# Designing a nanobody against a CBS domain-containing protein

The target is a CBS domain-containing protein from the Terrabacteria group.

Target sequence: MAARRAGGPNRRGDGTGRDGRNRPACRFPKSAGGCIVGVMATVGEVMSTSLHYVNPTTTVGEAVALMAQHRIGSTLVMEGTRLAGIFTERDTVRALSNSHDAPAHEVSSWMTPDPMTVSPEDSVDSALKTMLDHNFRHLPVMQGGEVVGIVSIRDLARA

Starting nanobody, numbered sequentially along the chain: DVQLVESGGGLVQPGGSLRLSCAYSGSIDGIISMDWYRQAPGKERELVAGIDLDSVLGADSTNYADSVKGRFTISRDSAKNTVYLQMNSLKPEDTAVYYCNAVKIADKEVYDYWGQGTQVTVSS

Co-folded model of the target and the binder:
């Protein structure tokens, strides 16, 4: 939930006082006597655990069909048990903008190989900063050497 | 800057319908989602429905609070820069001020913008 508080419902044109820009570390600072303890969300609390996989030789067209069928913005690319990459909607746009026959290309040609990952214990704020710093919109979530989730920038921005 | 203008609120009998509109304008590049929130008197603001706006696959992803699933539908018309909330089968507990919210990413920062709110009253 991306809750905003006081400072008014908006910036009348642009800003609710402390509002309309950075998110505070304490999401609900108006609680009685101060911040509500334990309000910092973690990646594990907002990540998707409904994972979908393709292999490096899956075509862009096949991967797009999978993403559309499941209404997801990215898919993991696995070689056996190894996370080889992540393939996203933005990769699709980039592929199509470069080649009209991109749907027949392999996802390995357009994916992000060996992607950065986060852990379920990472804070939403740290994961969001990583995404913003590297211009990523999705990150795989790893625990104990296994992929346990995927998180999107929209998931983090809403938290 | 982003401006949000809500409309469509009003008084309706239980079981009735309303459609709220949120027109967005200004520097709208970078908006990644728009949400409807509501706040009843004496209660905290709660998320009602959200729509993701940066999908390139042509299907905007939507989500709903459990209390409104099956009754409310969020949608957008990108040609009109407007997001709608169709509210059917309205109940007295839906009475609240409804706020439109937009989340934007620019300059490696997250911004959110709020409309002024529109009153929905469900009363016999």

All structures and binding effects here are predicted by computation, and none is an experimental finding.

1. Is V103H+A106R a better binder than the starting sequence? Yes, it is predicted to be better. In CDR3, V103 only grazes the target's A157, whereas the larger histidine rests against A157 and R158. Position 106 makes no lasting contact either way, so histidine is the likelier contributor. This candidate becomes the parent sequence, the best so far and the base for further mutations.

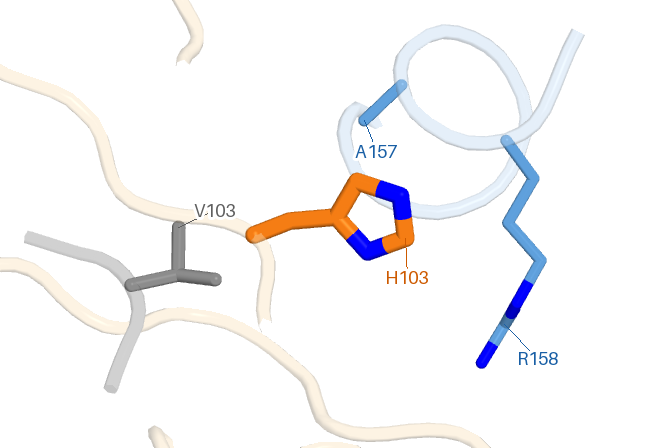
V103H beside target A157 and R158, with the old side chain gray, the new one orange and target residues blue. These views use one predicted model apiece and draw its polar contacts as dashes; the description keeps to bonds found in a majority of the models.

2. Does D54M+V110N retain, exceed or fall short of the parent's binding? It is predicted to fall far short. In the parent, D54 in CDR2 forms a salt bridge with target R137, and V110 in CDR3 lies against target L128, L132 and A157. The candidate cannot be placed reliably, so its contacts are unknown. Removing the charge or putting a polar amide on a hydrophobic patch could each be costly.

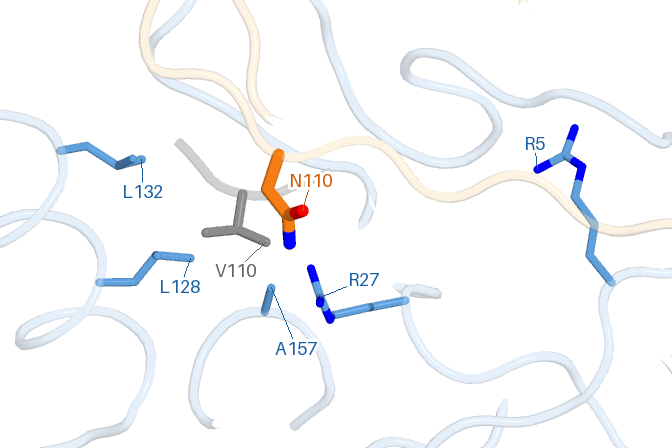
V110N with target L128, L132 and A157.

3. Would swapping the parent for S33N+I51L+D52N improve binding? Yes, a large improvement is predicted, and all three mutations carry forward. In CDR2, N52 adds a hydrogen bond to the existing contact with target R154, while position 51 loses a faint touch on R158. Position 33 in CDR1 stays against R154. The binder also shifts, bringing its framework L47 onto target R158. The new hydrogen bond may help, though no mutation is tested alone.

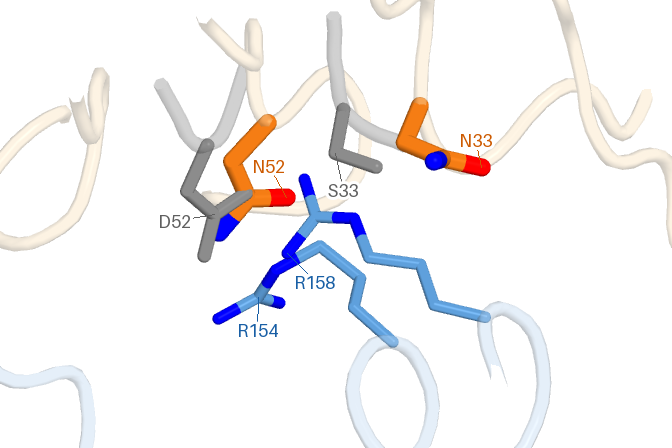
D52N and S33N with target R154 and R158.

4. Would L57S+H103L lose grip on the target? Yes, its predicted grip loosens greatly. L57 in CDR2 covers target E89, T92 and V93, and the small, polar serine keeps none of these contacts. Leucine at 103 still meets target A157, but lacks histidine's hydrogen bond to that backbone and its contact with R158. The binder's N52 also leaves target R154.

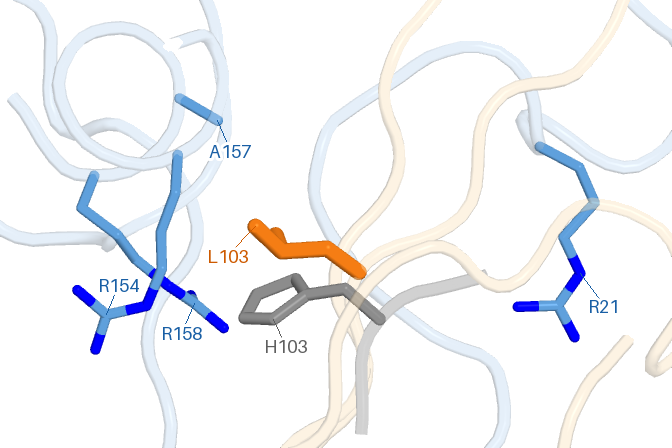
H103L with target R154, A157 and R158.

5. Does N52D+G58P hold the target as well as the parent does? No, it is predicted to hold less well. D52 trades a hydrogen bond with target R154 for salt bridges to R154 and R158, and position 58 in CDR2 loses a slight touch on target E89. The bridges look attractive, but the binder shifts and its L47 comes off R158, so added charge pairing may cost packing elsewhere.

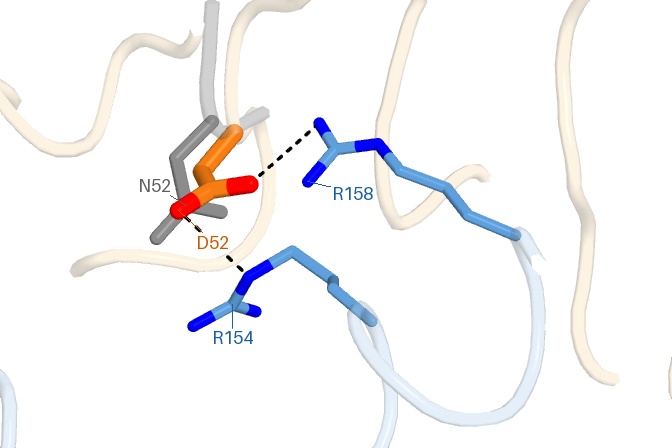
N52D with target R154 and R158.

6. Is N52D+L57F+G58P a better binder than the parent? No, it is predicted to be poorer. D52 again bridges to target R154 and R158, P58 has no stable contact, and the binder's L47 again leaves R158. The bulky F57 lies on target M67, A68 and I72, away from leucine's place on E89, T92 and V93. This new packing does not rescue the other two mutations.

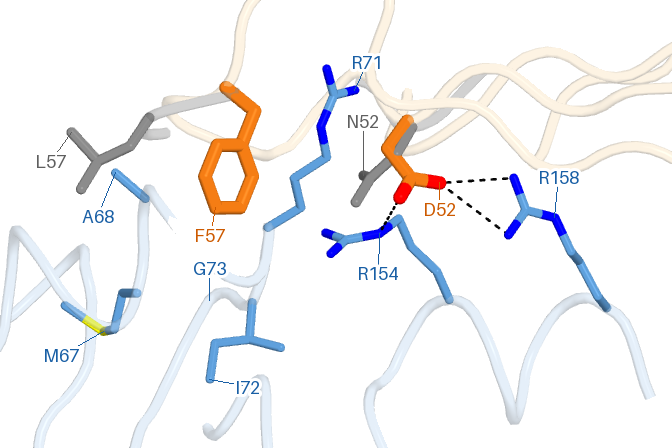
L57F and N52D with target M67, A68, I72, R154 and R158, the old binder overlaid on the new pose.

7. Does D54E+V56I+K104R retain, exceed or fall short of the parent's binding? It is predicted to exceed it, and becomes the parent sequence. The longer E54 keeps the salt bridge to target R137 but drops one to R90. I56 in CDR2 preserves valine's contacts with target E89, R90 and V93, and position 104 in CDR3 stays clear of the target. The binder's L57 gains target V64 and a backbone hydrogen bond to E89, but other bonds to E89 disappear, so the contacts do not clearly explain the gain.

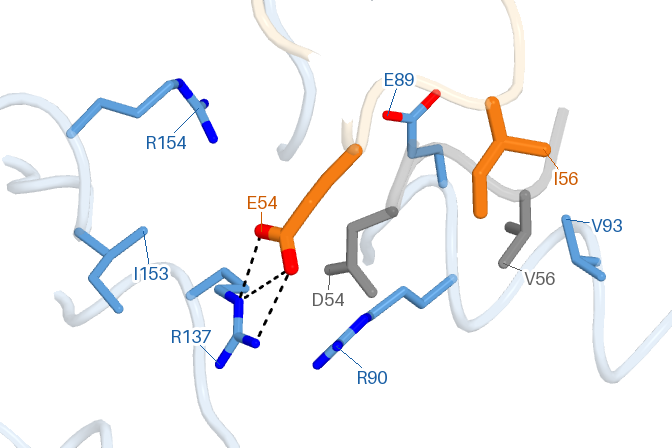
V56I and D54E with target E89, R90, V93 and R137.

8. Would swapping the parent for N33I+N52D+E54D improve binding? No, a large setback is predicted. I33 touches target R158 as well as R154, and D52 again replaces its hydrogen bond with salt bridges. The shorter D54 still pairs with target R137 but no longer lies against it. The binder's I32, L47 and I56 lose target I153, R158 and E89 respectively, again suggesting that extra salt bridges do not make up for lost packing.

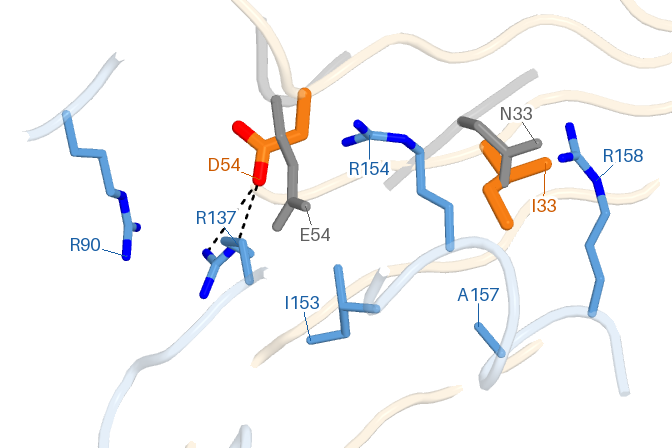
E54D and N33I with target R137, R154 and R158.

9. Would D35L+L57I+Y113F lose grip on the target? Yes, its grip is expected to loosen sharply. L35 in CDR1 touches target R158 but cannot form aspartate's salt bridge. I57, branched closer to the backbone than leucine, gains target A68 but gives up V64, T92 and the hydrogen bond to E89. Position 113 in CDR3 has no firm contact before or after, so the first two mutations are the likelier causes.

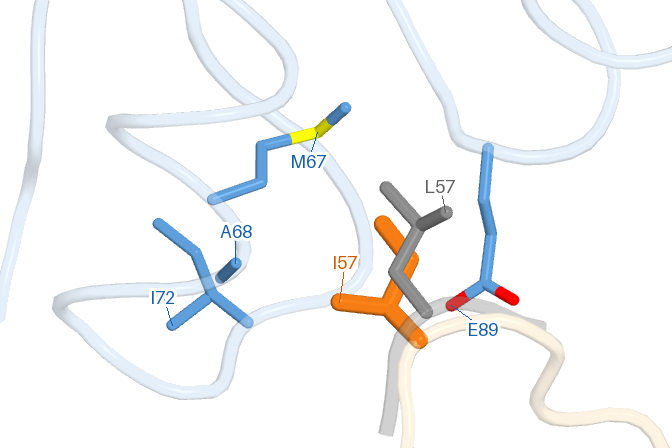
L57I with target A68 and E89, the old binder overlaid on the new pose.

10. Does L57F+Y111R hold the target as well as the parent does? No, its predicted hold is weaker. F57 keeps all of leucine's contacts and adds target M67, while position 111 in CDR3 is free of the target in both designs. These local contacts do not explain the decline. It may come from the accompanying shift, which takes the binder's L47 off target R158 and its I56 off R90.

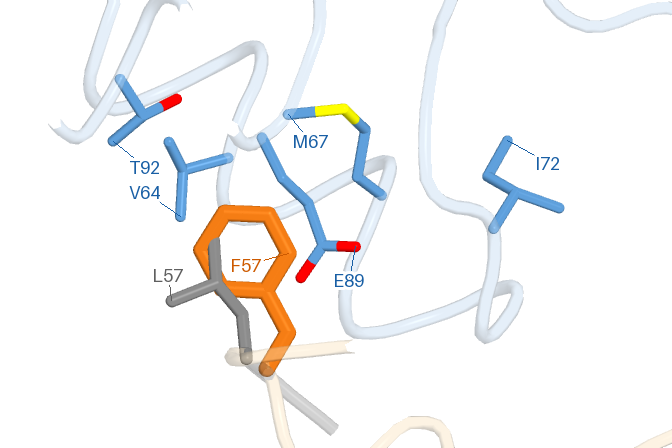
L57F with target V64, M67, E89 and T92.

11. Is E54N+G58L a better binder than the parent? No, it is predicted to be far poorer. Neutral N54 cannot form the salt bridge and only brushes target R137 and R154. L58 finds target R71, but the binder's N33 slides from R154 to R158, and its L47 loses R158. The acid at 54 may help hold the loop in place.

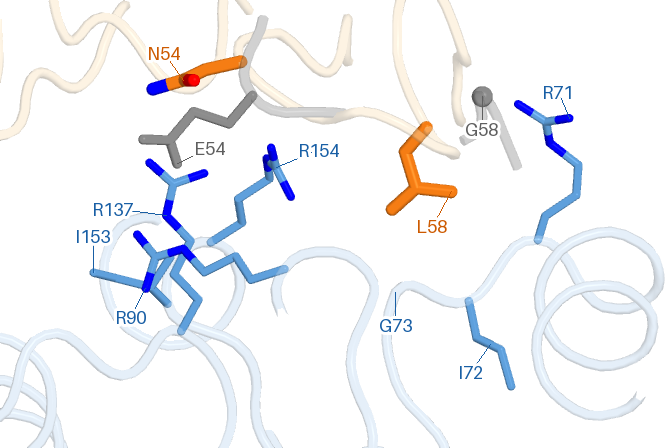
E54N and G58L with target R71, R137 and R154.

12. Does S55A+G58P retain, exceed or fall short of the parent's binding? It is predicted to exceed it, and both mutations carry forward. Position 55 in CDR2 only skims target E89 before and after, and P58 loses glycine's faint touch there. The binder's L57 moves from target V64 to M67 and A68, and its A59 backbone gains a hydrogen bond to R71. The benefit may lie in loop shape, which proline restricts. The presence of P58 here also points toward N52D as the liability in candidates 5 and 6.

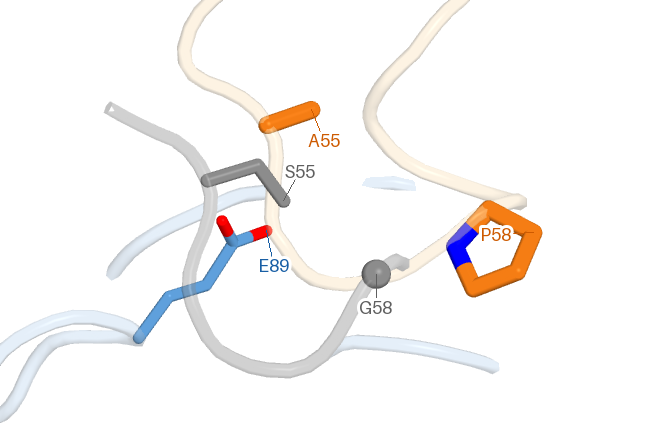
S55A and G58P with target E89.

13. Would swapping the parent for E54P+Y113V improve binding? No, the prediction is a large setback. P54 makes a backbone hydrogen bond to target R154 but gives up the salt bridge and packing with R137. The binder's N52 loses its bond to R154, and its L47 leaves R158. V113 gains only a glancing contact with target N22, so the change at 54 probably matters more.

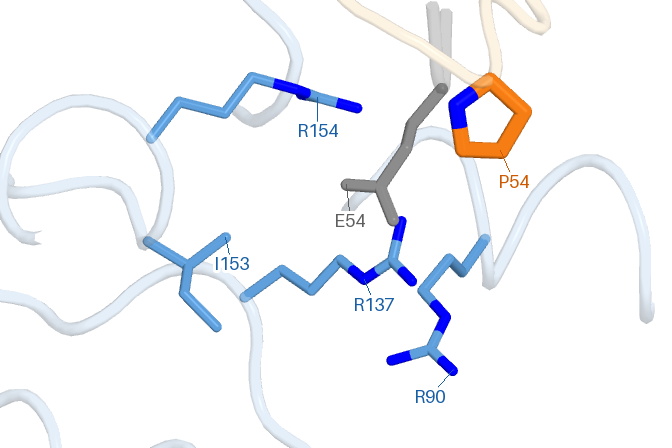
E54P with target R137 and R154.

14. Would E109K+D112G lose grip on the target? No, its predicted grip stays about the same, and the parent is kept. In CDR3, position 109 barely reaches target L132 with either charge, though lysine also brushes I36. G112 makes a backbone hydrogen bond with target C35 where aspartate had no stable partner, and its neighbors pick up target G34, I36 and V37. These additions bring no evident benefit.

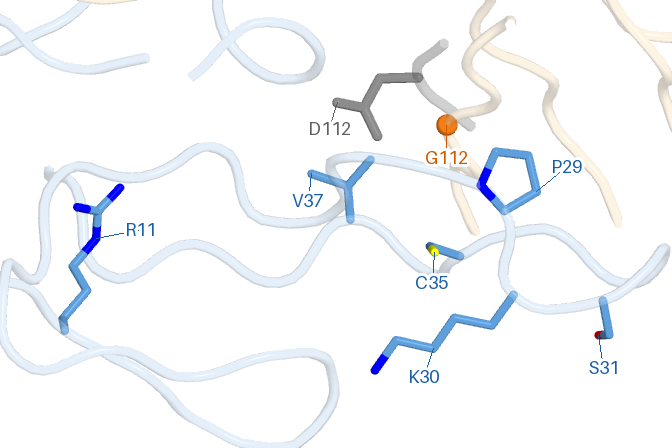
D112G with target C35 and V37.

15. Does E54D+I56Y+L57G hold the target as well as the parent does? No, it is predicted to hold far less well. D54 bridges to target R137 and R154 but stops packing against R137. The large Y56 touches target R90 and V93 while losing E89, including the backbone hydrogen bond. G57 has no side chain to cover target M67 and A68, so CDR2 appears to lose much of its hydrophobic footing.

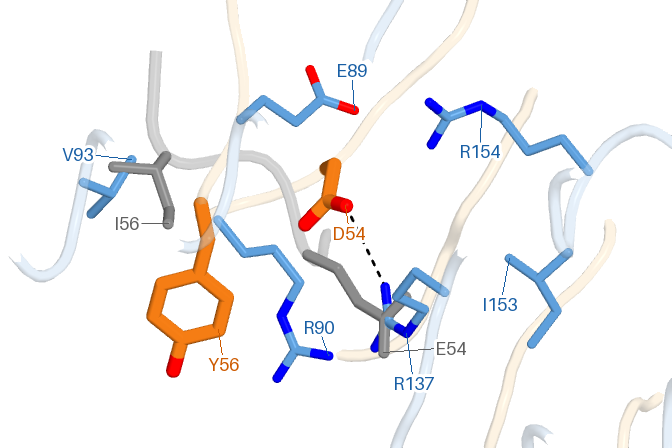
E54D and I56Y with target E89, R90, V93, R137 and R154.

16. Is V110L+D112G a better binder than the parent? No, they are predicted to be on par, and the parent stays. L110 keeps target L128 and exchanges L132 for F28 and A157, while G112 just grazes P29. The binder's H103 loses target R158 as its N63 gains a hydrogen bond there. Position 110 seems to accept either aliphatic side chain.

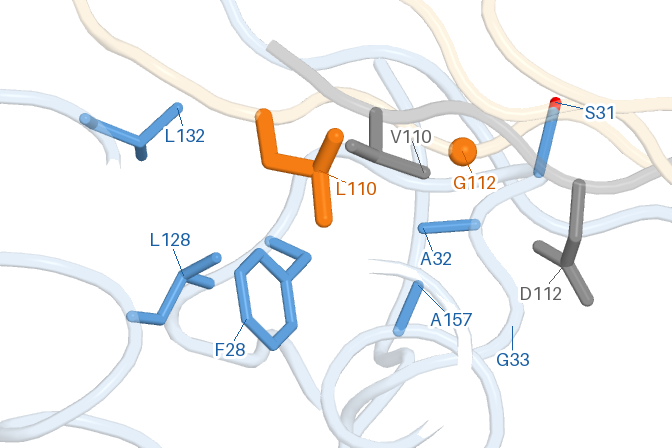
V110L and D112G with target F28, L128, L132 and A157.

The best design is candidate 12, predicted to bind far better than the start and modelled with a confident interface. It carries S33N+I51L+D52N+D54E+S55A+V56I+G58P+V103H+K104R+A106R.

Final sequence: DVQLVESGGGLVQPGGSLRLSCAYSGSIDGIINMDWYRQAPGKERELVAGLNLEAILPADSTNYADSVKGRFTISRDSAKNTVYLQMNSLKPEDTAVYYCNAHRIRDKEVYDYWGQGTQVTVSS

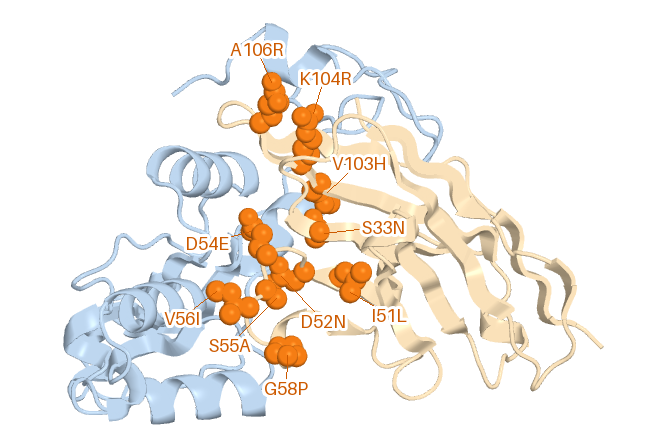
The final complex, with the target pale blue, the binder pale orange and side chains that differ from the start as orange spheres.

What does this target want from a binder? Because the mutations come in groups, preferences at single positions are inferences. Around the target's arginines, the predictions favor acids in particular places: the binder's D35 against R158 and E54 against R137, with neutral N52 hydrogen bonding to R154. They also favor the binder's L47 resting on R158 and H103 bonding to the backbone of target A157.

Elsewhere they favor aliphatic side chains on the binder: I56 on target E89 and V93, L57 on M67, A68 and E89, and valine or leucine at 110 near L128. A55 with P58 appears to suit the CDR2 loop.

The predictions argue against returning to aspartate at 52, removing the acid at 35 or 54, and replacing L57 with a smaller, differently branched or aromatic residue. Above all, they discourage adding salt bridges at the expense of existing packing.